# Varying a nanobody against UPF0235 protein MCON_1367

The starting design was a 119-residue nanobody modelled against the strands and adjoining loops of MCON_1367, an archaeal UPF0235 protein.

Target sequence: MDYAEALDSHPLGCIIRFEVVPGSSRLAVPSGFNPWRRSLEARLTEKPSRGRANRQLVEELARILGVDESGIEVIKGEKSGRKLLLVKGIEKDRAVLILKPLLDQ

Starting nanobody: EVQLVESGGGLVQPGGSLTLSCAASGFNIADDVNAWYRQAPGKKRELVAGIANDDLIGYMDSVKGRFTISRDNAKNSVYLQMNSLRAEDTAVYYCATWFMRNKKFYQVWGQGTLVTVSS

The two are predicted to dock like this:
């Protein structure tokens, strides 16, 4: 699988497609890859209300990629399980290198 | 339907200037993420400049100091001011955005506008 299909380059960093399951019994970011929708998957323990799930996704992704939380924005799908994120401060190729071992399990 | 229409390309001499426009329809460009790309003949499409949803701006090294990206929310448009143009800037320039529709994500491009820098 080419996990890079979930990411697009941007001059400020990269854009990542996510599908999330909020209110899960366990936290996993990333939890998988959907090749049909070309999206990474995540399981979040926070509920979707009041932006809690979005904040958890941003926090976990920032930790994993080694970037500032303030540099990650949900740019589409804020109230949806399918989200598009701008991740500033990291190039697409480096983000794929960090994420790939987590997805290959 | 989400649409982007680029305009403002043309023939210009080296050292000249052009302003490209990207008009958005079917969505609000305010607080959106946009990028300009270009594709020279026989080459891959490459990033040029981008603006984030919080108005932070980035440029590729090849255009820094010569090109300026801006956004006008009232006109629902993004602009690329190109100064000190060189022959290597000759390309079709594309404006891009990202959107989603139900089960699929799309990167949306316009048809492009041709910039030719020649004596």

All structures and changes in binding were computed, not measured. Residues are numbered sequentially along each chain, without an antibody numbering scheme.

In the binder's CDR1, D32 formed a salt bridge with target K76, V33 rested on target I75, and the backbone of N34 hydrogen-bonded to target H10. In CDR2, N53 hydrogen-bonded to target E73, D54 paired with target K88 while lying near the like-charged E73, and L56 lay against target L12 and K88.

In CDR3, W98 covered target D8, H10, I15 and L84, while M100, K103 and F105 reached the target's stretch from K76 to L84. Framework residues L47 and M60 met the target around P11.

Each design below carried one binder mutation and was compared with its parent, the best design up to that point.

## 1. N34->S

The predicted verdict on N34->S in CDR1 was weaker binding. N34 had bonded to target H10 through its backbone, which serine also has, yet the design could not be placed reliably on the target. The asparagine side chain may have helped hold that backbone in position. The parent was kept.

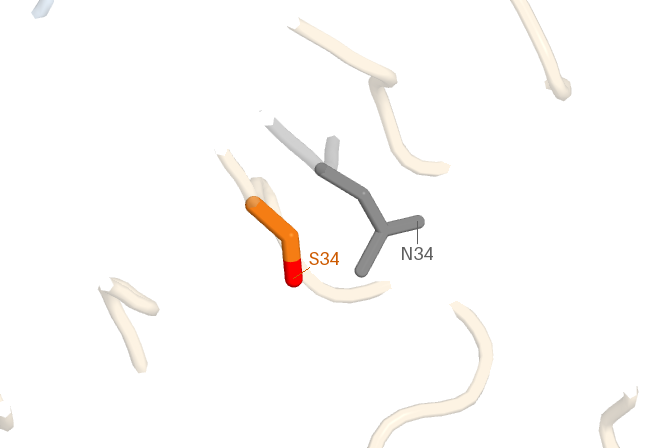
Close-up of N34->S, with the old side chain gray and the new one orange; target residues, blue in these close-ups, are too distant to appear here. These views use one predicted model apiece and draw its polar contacts as dashes; the description keeps to bonds found in a majority of the models.

## 2. W98->T

W98->T in CDR3 took predicted binding down relative to the parent. Tryptophan had hydrogen-bonded to target D8 and lain against D8, H10, I15 and L84. With threonine, the modelled complex became uncertain, probably because such a short side chain could not span that patch. W98 stayed.

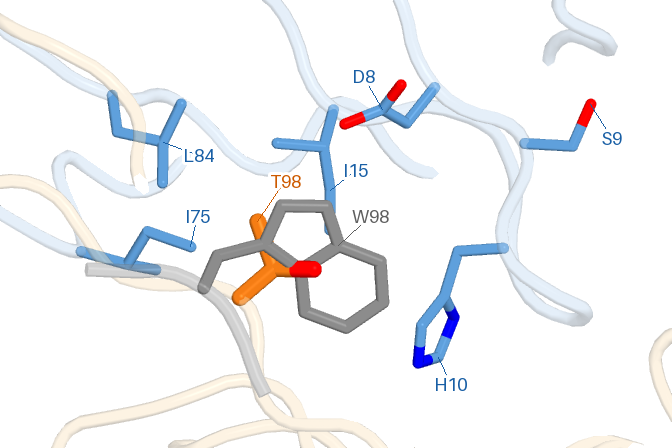
W98->T laid onto the parent's pose, with target D8, H10, I15 and L84.

## 3. A52->V

Following A52->V in CDR2, the target was expected to be bound less well than by the parent. Alanine had only grazed target L12, L86 and K88, and the valine design found no dependable placement. Light contact need not mean spare room, and the branched side chain may have crowded its surroundings. Alanine was retained.

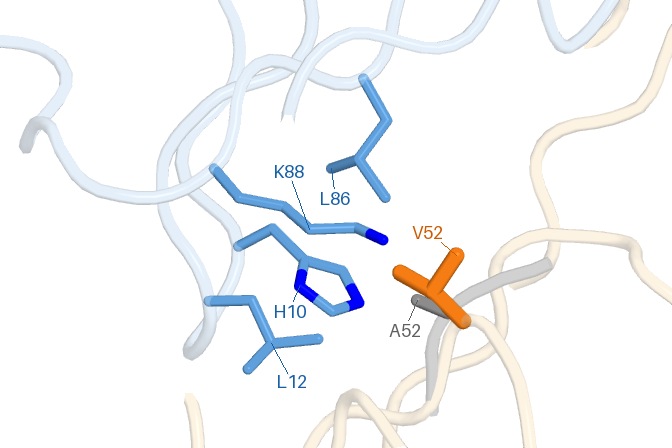
A52->V laid onto the parent's pose, with target H10, L12, L86 and K88.

## 4. F105->I

The computed change in binding for F105->I in CDR3 was an increase. Phenylalanine had contacted target R17, R82, K83 and L84. Isoleucine kept only K83 and L84, and binder W98 also lost its packing against target H10.

These losses did not explain the gain, although a compact aliphatic group may have fitted beside target L84 more comfortably than a rigid ring. This design became the parent, carrying I105 forward.

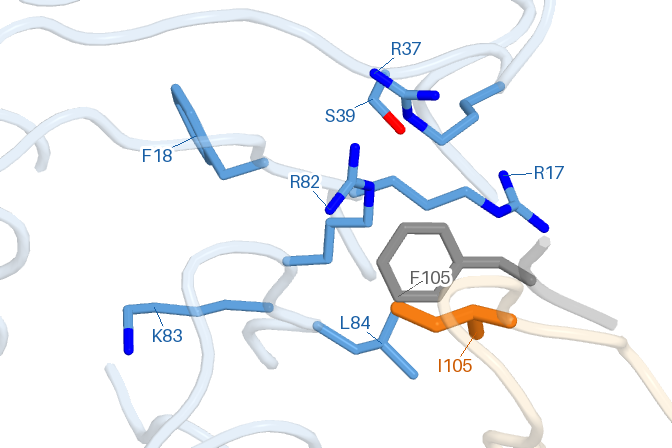
F105->I with target R17, R82, K83 and L84.

## 5. I105->R

According to the prediction, the I105->R design bound the target far worse than its parent. Isoleucine's contacts with target K83 and L84 gave way to an unresolved complex. Arginine brought a positive charge to a site flanked by target R17, R82 and K83, so repulsion plausibly compounded the loss of a nonpolar side chain. I105 stayed.

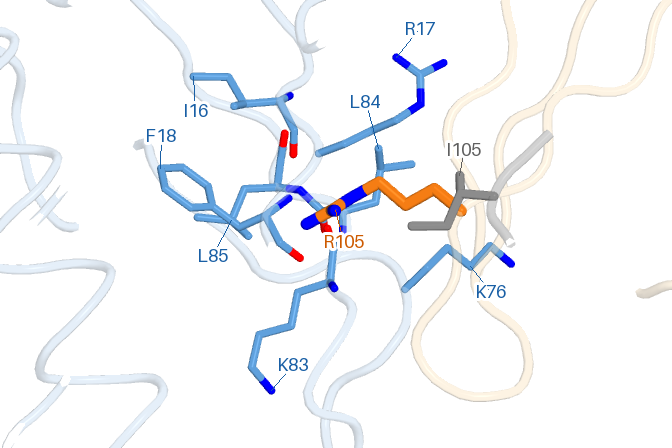
I105->R laid onto the parent's pose, with target R17, K83 and L84.

## 6. W98->R

For W98->R, the computed verdict was much weaker binding. In the parent, W98 bonded to target D8 and covered D8, I15 and L84; with arginine, no trustworthy arrangement emerged. Arginine could in principle pair with an aspartate, but like threonine it lacked the broad ring that seemed to suit the nonpolar part of this patch. The mutation was dropped.

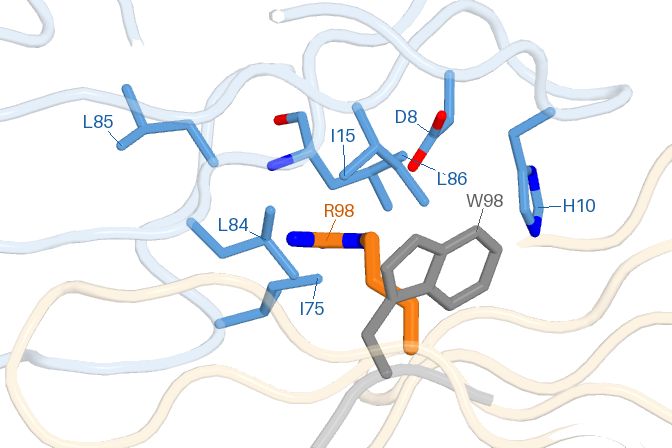
W98->R laid onto the parent's pose, with target D8, I15 and L84.

## 7. N34->S

N34->S, now made alongside I105, sent predicted binding far below the parent's. The parent still had the backbone bond to target H10, and the serine design again lacked a reliable placement. The penalty was larger than in the starting design, suggesting that the cost of a mutation can depend on its background. N34 remained.

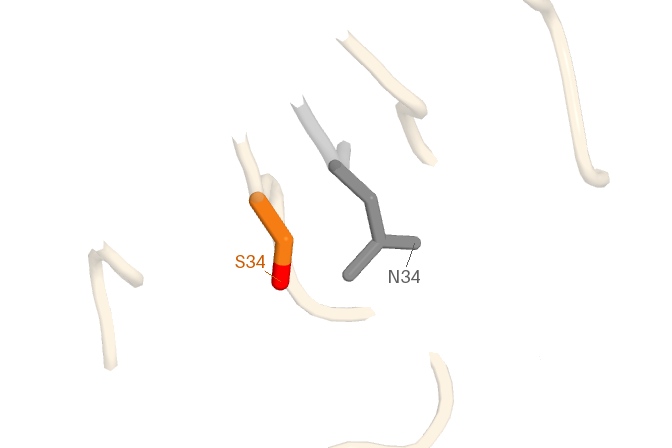
N34->S, with no target residue near enough to be drawn.

## 8. V33->T

After V33->T in CDR1, the target was expected to be bound far less well. Valine had nestled against target H10 and I75, whereas the threonine design's position was uncertain. The two side chains are almost the same shape, so the likely cost lay in exchanging a methyl for a hydroxyl at a nonpolar contact. Valine was kept.

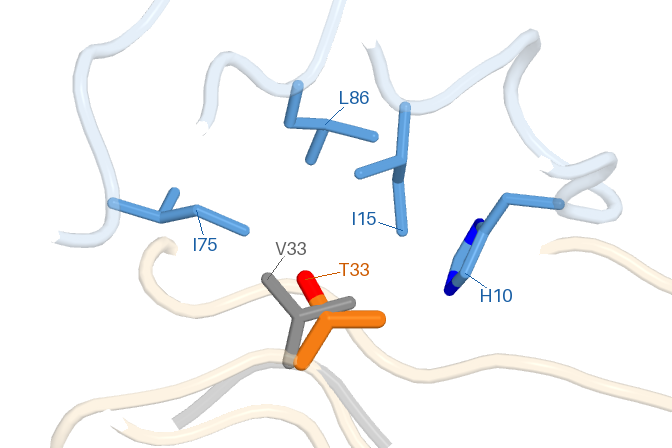
V33->T laid onto the parent's pose, with target H10, I15, I75 and L86.

## 9. M100->H

The predicted change for M100->H in CDR3 was a large decrease in binding. Methionine had lain along target K76, G77 and R82, and no contacts could be assigned with confidence to histidine. A flexible, nonpolar chain presumably followed this surface better than a stiff, polar ring. The parent was unchanged.

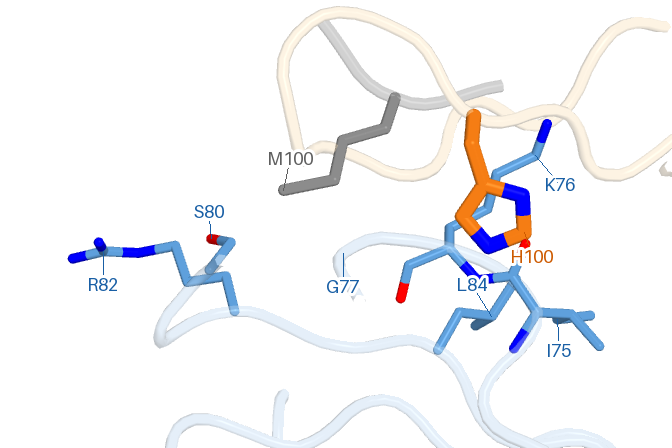
M100->H laid onto the parent's pose, with target I75, K76, G77 and R82.

## 10. N34->R

By the prediction, the N34->R design bound far worse than the parent. The backbone bond to target H10 could no longer be confirmed, because the whole complex was in doubt. Both a shorter and a longer replacement had now fared poorly, consistent with asparagine supporting the binder's local shape. N34 stayed.

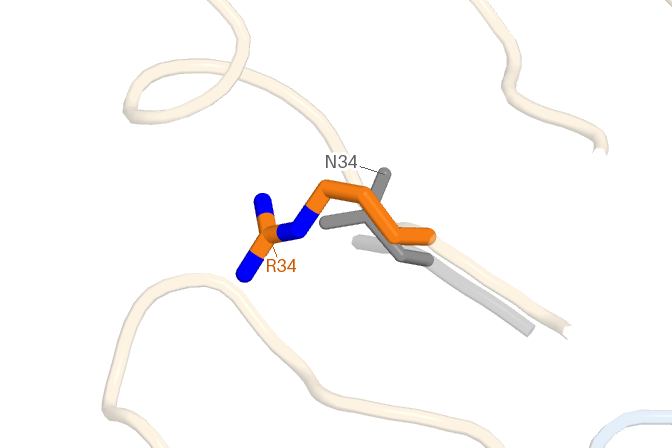
N34->R, with no target residue within drawing distance.

## 11. I51->Q

The modelled verdict on I51->Q in CDR2 was much poorer binding. Isoleucine had made only glancing contact with target H10, too little to explain why the glutamine design lacked a settled position. This residue usually faces a nanobody's core, so a polar replacement may have disturbed the support for CDR2. I51 was retained.

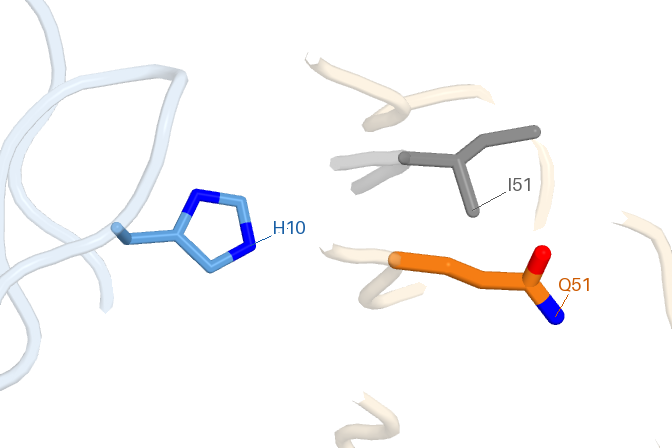
I51->Q with target H10.

## 12. G58->S

G58->S in CDR2 lowered predicted binding sharply relative to the parent. Glycine had just brushed target P11 and L12, and the serine design could not be seated with confidence. The target loop may have passed too close to leave room for a side chain. Glycine stayed.

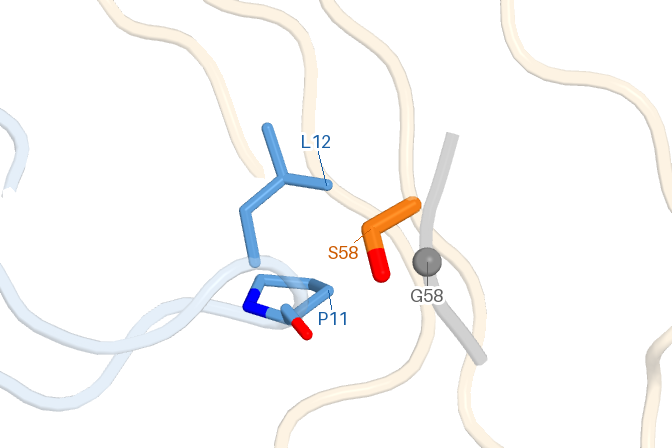
G58->S with target P11 and L12.

## 13. G58->A

Following G58->A, the target was predicted to be held far more weakly than by the parent. Glycine's light contact with target P11 and L12 again gave way to an uncertain complex. Alanine has no hydroxyl, so a need for space or for glycine's backbone freedom explained both results better than polarity did. The mutation was discarded.

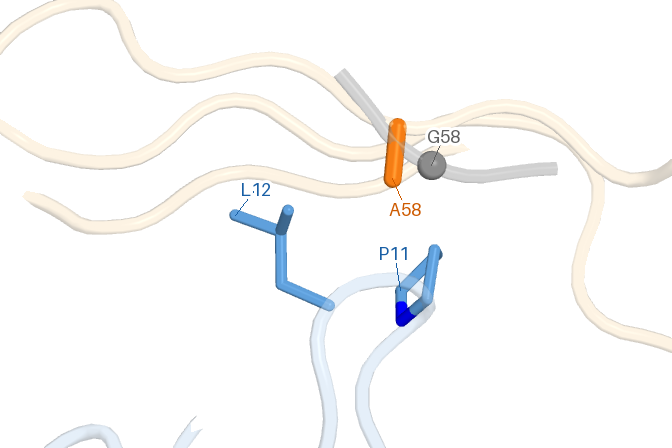
G58->A with target P11 and L12.

## 14. V33->K

For V33->K, the computed change in binding was a steep decrease. Valine had fitted against target H10 and I75, while lysine yielded no credible arrangement. A long, charged side chain was probably a poor match for a site that had not accepted even threonine's hydroxyl. V33 remained.

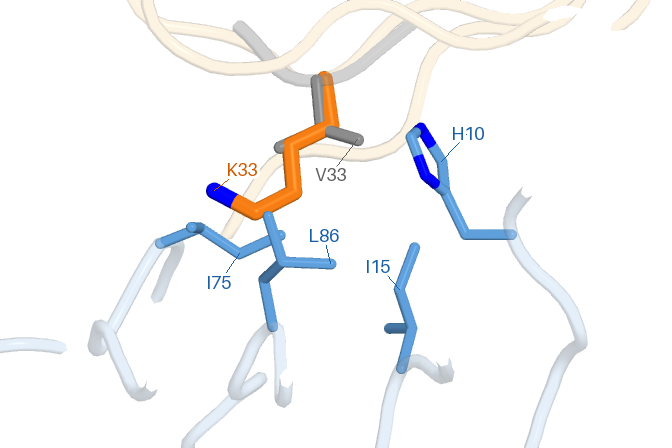
V33->K laid onto the parent's pose, with target H10, I15, I75 and L86.

## 15. D32->G

According to the prediction, the D32->G design bound far better than the parent. This CDR1 mutation removed the salt bridge to target K76, and glycine made no lasting contact of its own. Elsewhere, binder V33 gained contact with target L86. Binder N53 settled against target E73, bonding to it through its backbone in place of its side chain, and binder I105 lost contact with target K83.

An exposed salt bridge often contributes little, since both charges are already well solvated by water. Glycine may have let the loop relax and its neighbours fit more closely. This design became the parent, carrying G32 and I105.

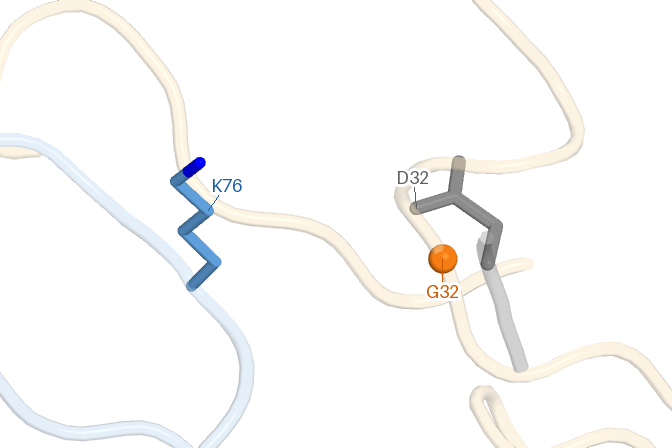
D32->G with target K76.

## 16. I105->T

The predicted verdict on I105->T was much weaker binding. In the new parent, isoleucine leaned on target R17 and L84; with threonine, the binder's placement was unreliable. Threonine keeps the branching but is smaller and more polar. Together with the arginine result, this suggested a need for nonpolar bulk here. I105 was kept.

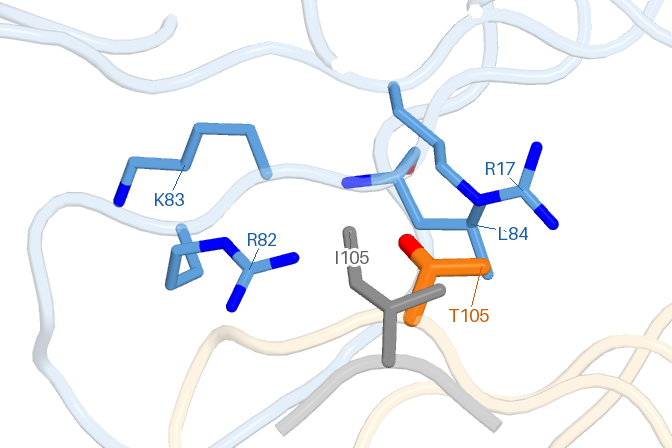
I105->T laid onto the parent's pose, with target R17, R82, K83 and L84.

## 17. V33->W

V33->W pushed computed binding far below the parent's. Valine had been tucked among target H10, I75 and L86, and the tryptophan design gave no convincing complex. Hydrophobicity alone was apparently insufficient, as the large ring probably overfilled the space. Valine stayed.

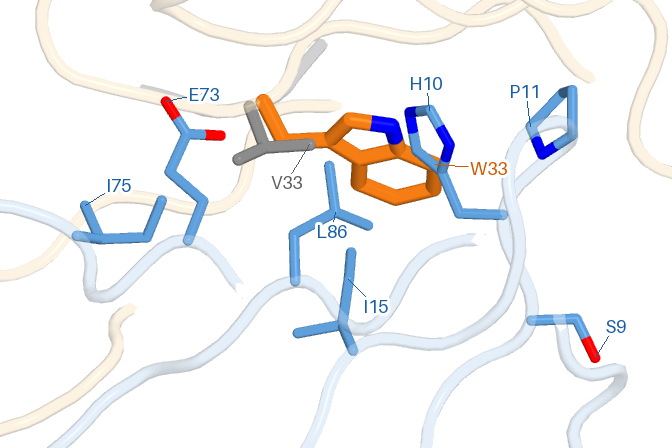
V33->W laid onto the parent's pose, with target H10, I15, I75 and L86.

## 18. L56->F

After L56->F in CDR2, the target was expected to be bound much less well. Leucine had rested on target L12 and K88, whose long hydrocarbon stem offers a nonpolar surface. The phenylalanine design could not be positioned reliably, perhaps because a larger, flat ring fitted poorly between them. L56 was retained.

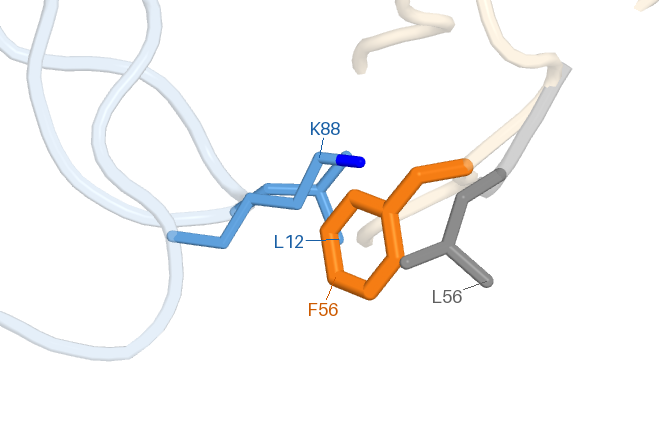
L56->F laid onto the parent's pose, with target L12 and K88.

## 19. I57->S

The computed change in binding for I57->S in CDR2 was a decrease. Both residues only skimmed target L12. However, binder N53 regained its side-chain hydrogen bond to target E73, while binder D54 lost a backbone bond to the same residue. The effect was therefore probably indirect, through a shift in CDR2. The parent was kept.

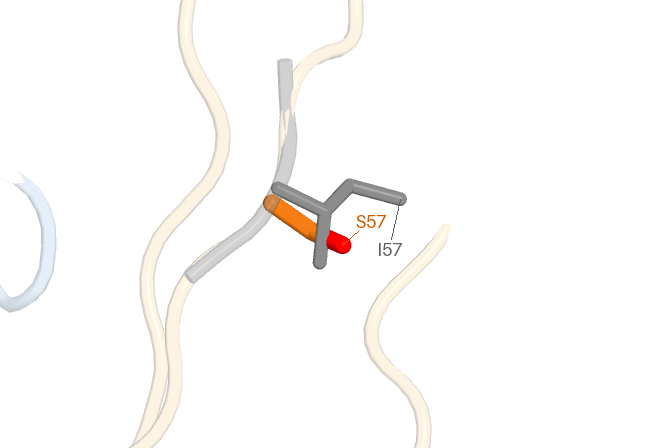
I57->S, with no target residue close enough to be shown.

## The best design and what the target favored

The best design overall combined D32->G with F105->I. It was predicted to bind far better than the start, and its interface was modelled with confidence.

Final nanobody: EVQLVESGGGLVQPGGSLTLSCAASGFNIADGVNAWYRQAPGKKRELVAGIANDDLIGYMDSVKGRFTISRDNAKNSVYLQMNSLRAEDTAVYYCATWFMRNKKIYQVWGQGTLVTVSS

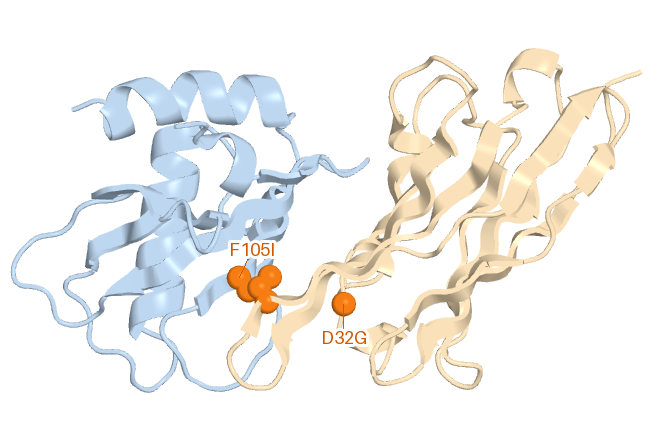
The whole final complex, with the target pale blue, the binder pale orange, and the D32->G and F105->I sites as orange spheres.

The predictions favored closely fitted nonpolar side chains on the binder. Position 33 preferred valine against target H10, I75 and L86, and position 98 tryptophan over target D8 and I15. Flexible M100 followed target I75 to G77, R82 and L84. Aliphatic residues outranked phenylalanine both at 56, against target L12 and K88, and at 105, against target R17 and L84.

Polar contacts surrounded this packing. Binder N34 bonded to target H10, binder N53 and D54 to target E73, and D54 also paired with target K88. Binder Y37, K103 and Q107 bonded to target S9, E78 and R17, respectively. Of these binder positions, only 34 was varied, and asparagine ranked highest.

Residues with little direct contact mattered too: the predictions favored glycine at binder positions 32 and 58, alanine at 52, and isoleucine at 51 and 57. They argued against polar or charged replacements at 33, 98, 100 and 105, against added bulk at 33, 52, 56 and 58, and against keeping a salt bridge to target K76 for its own sake.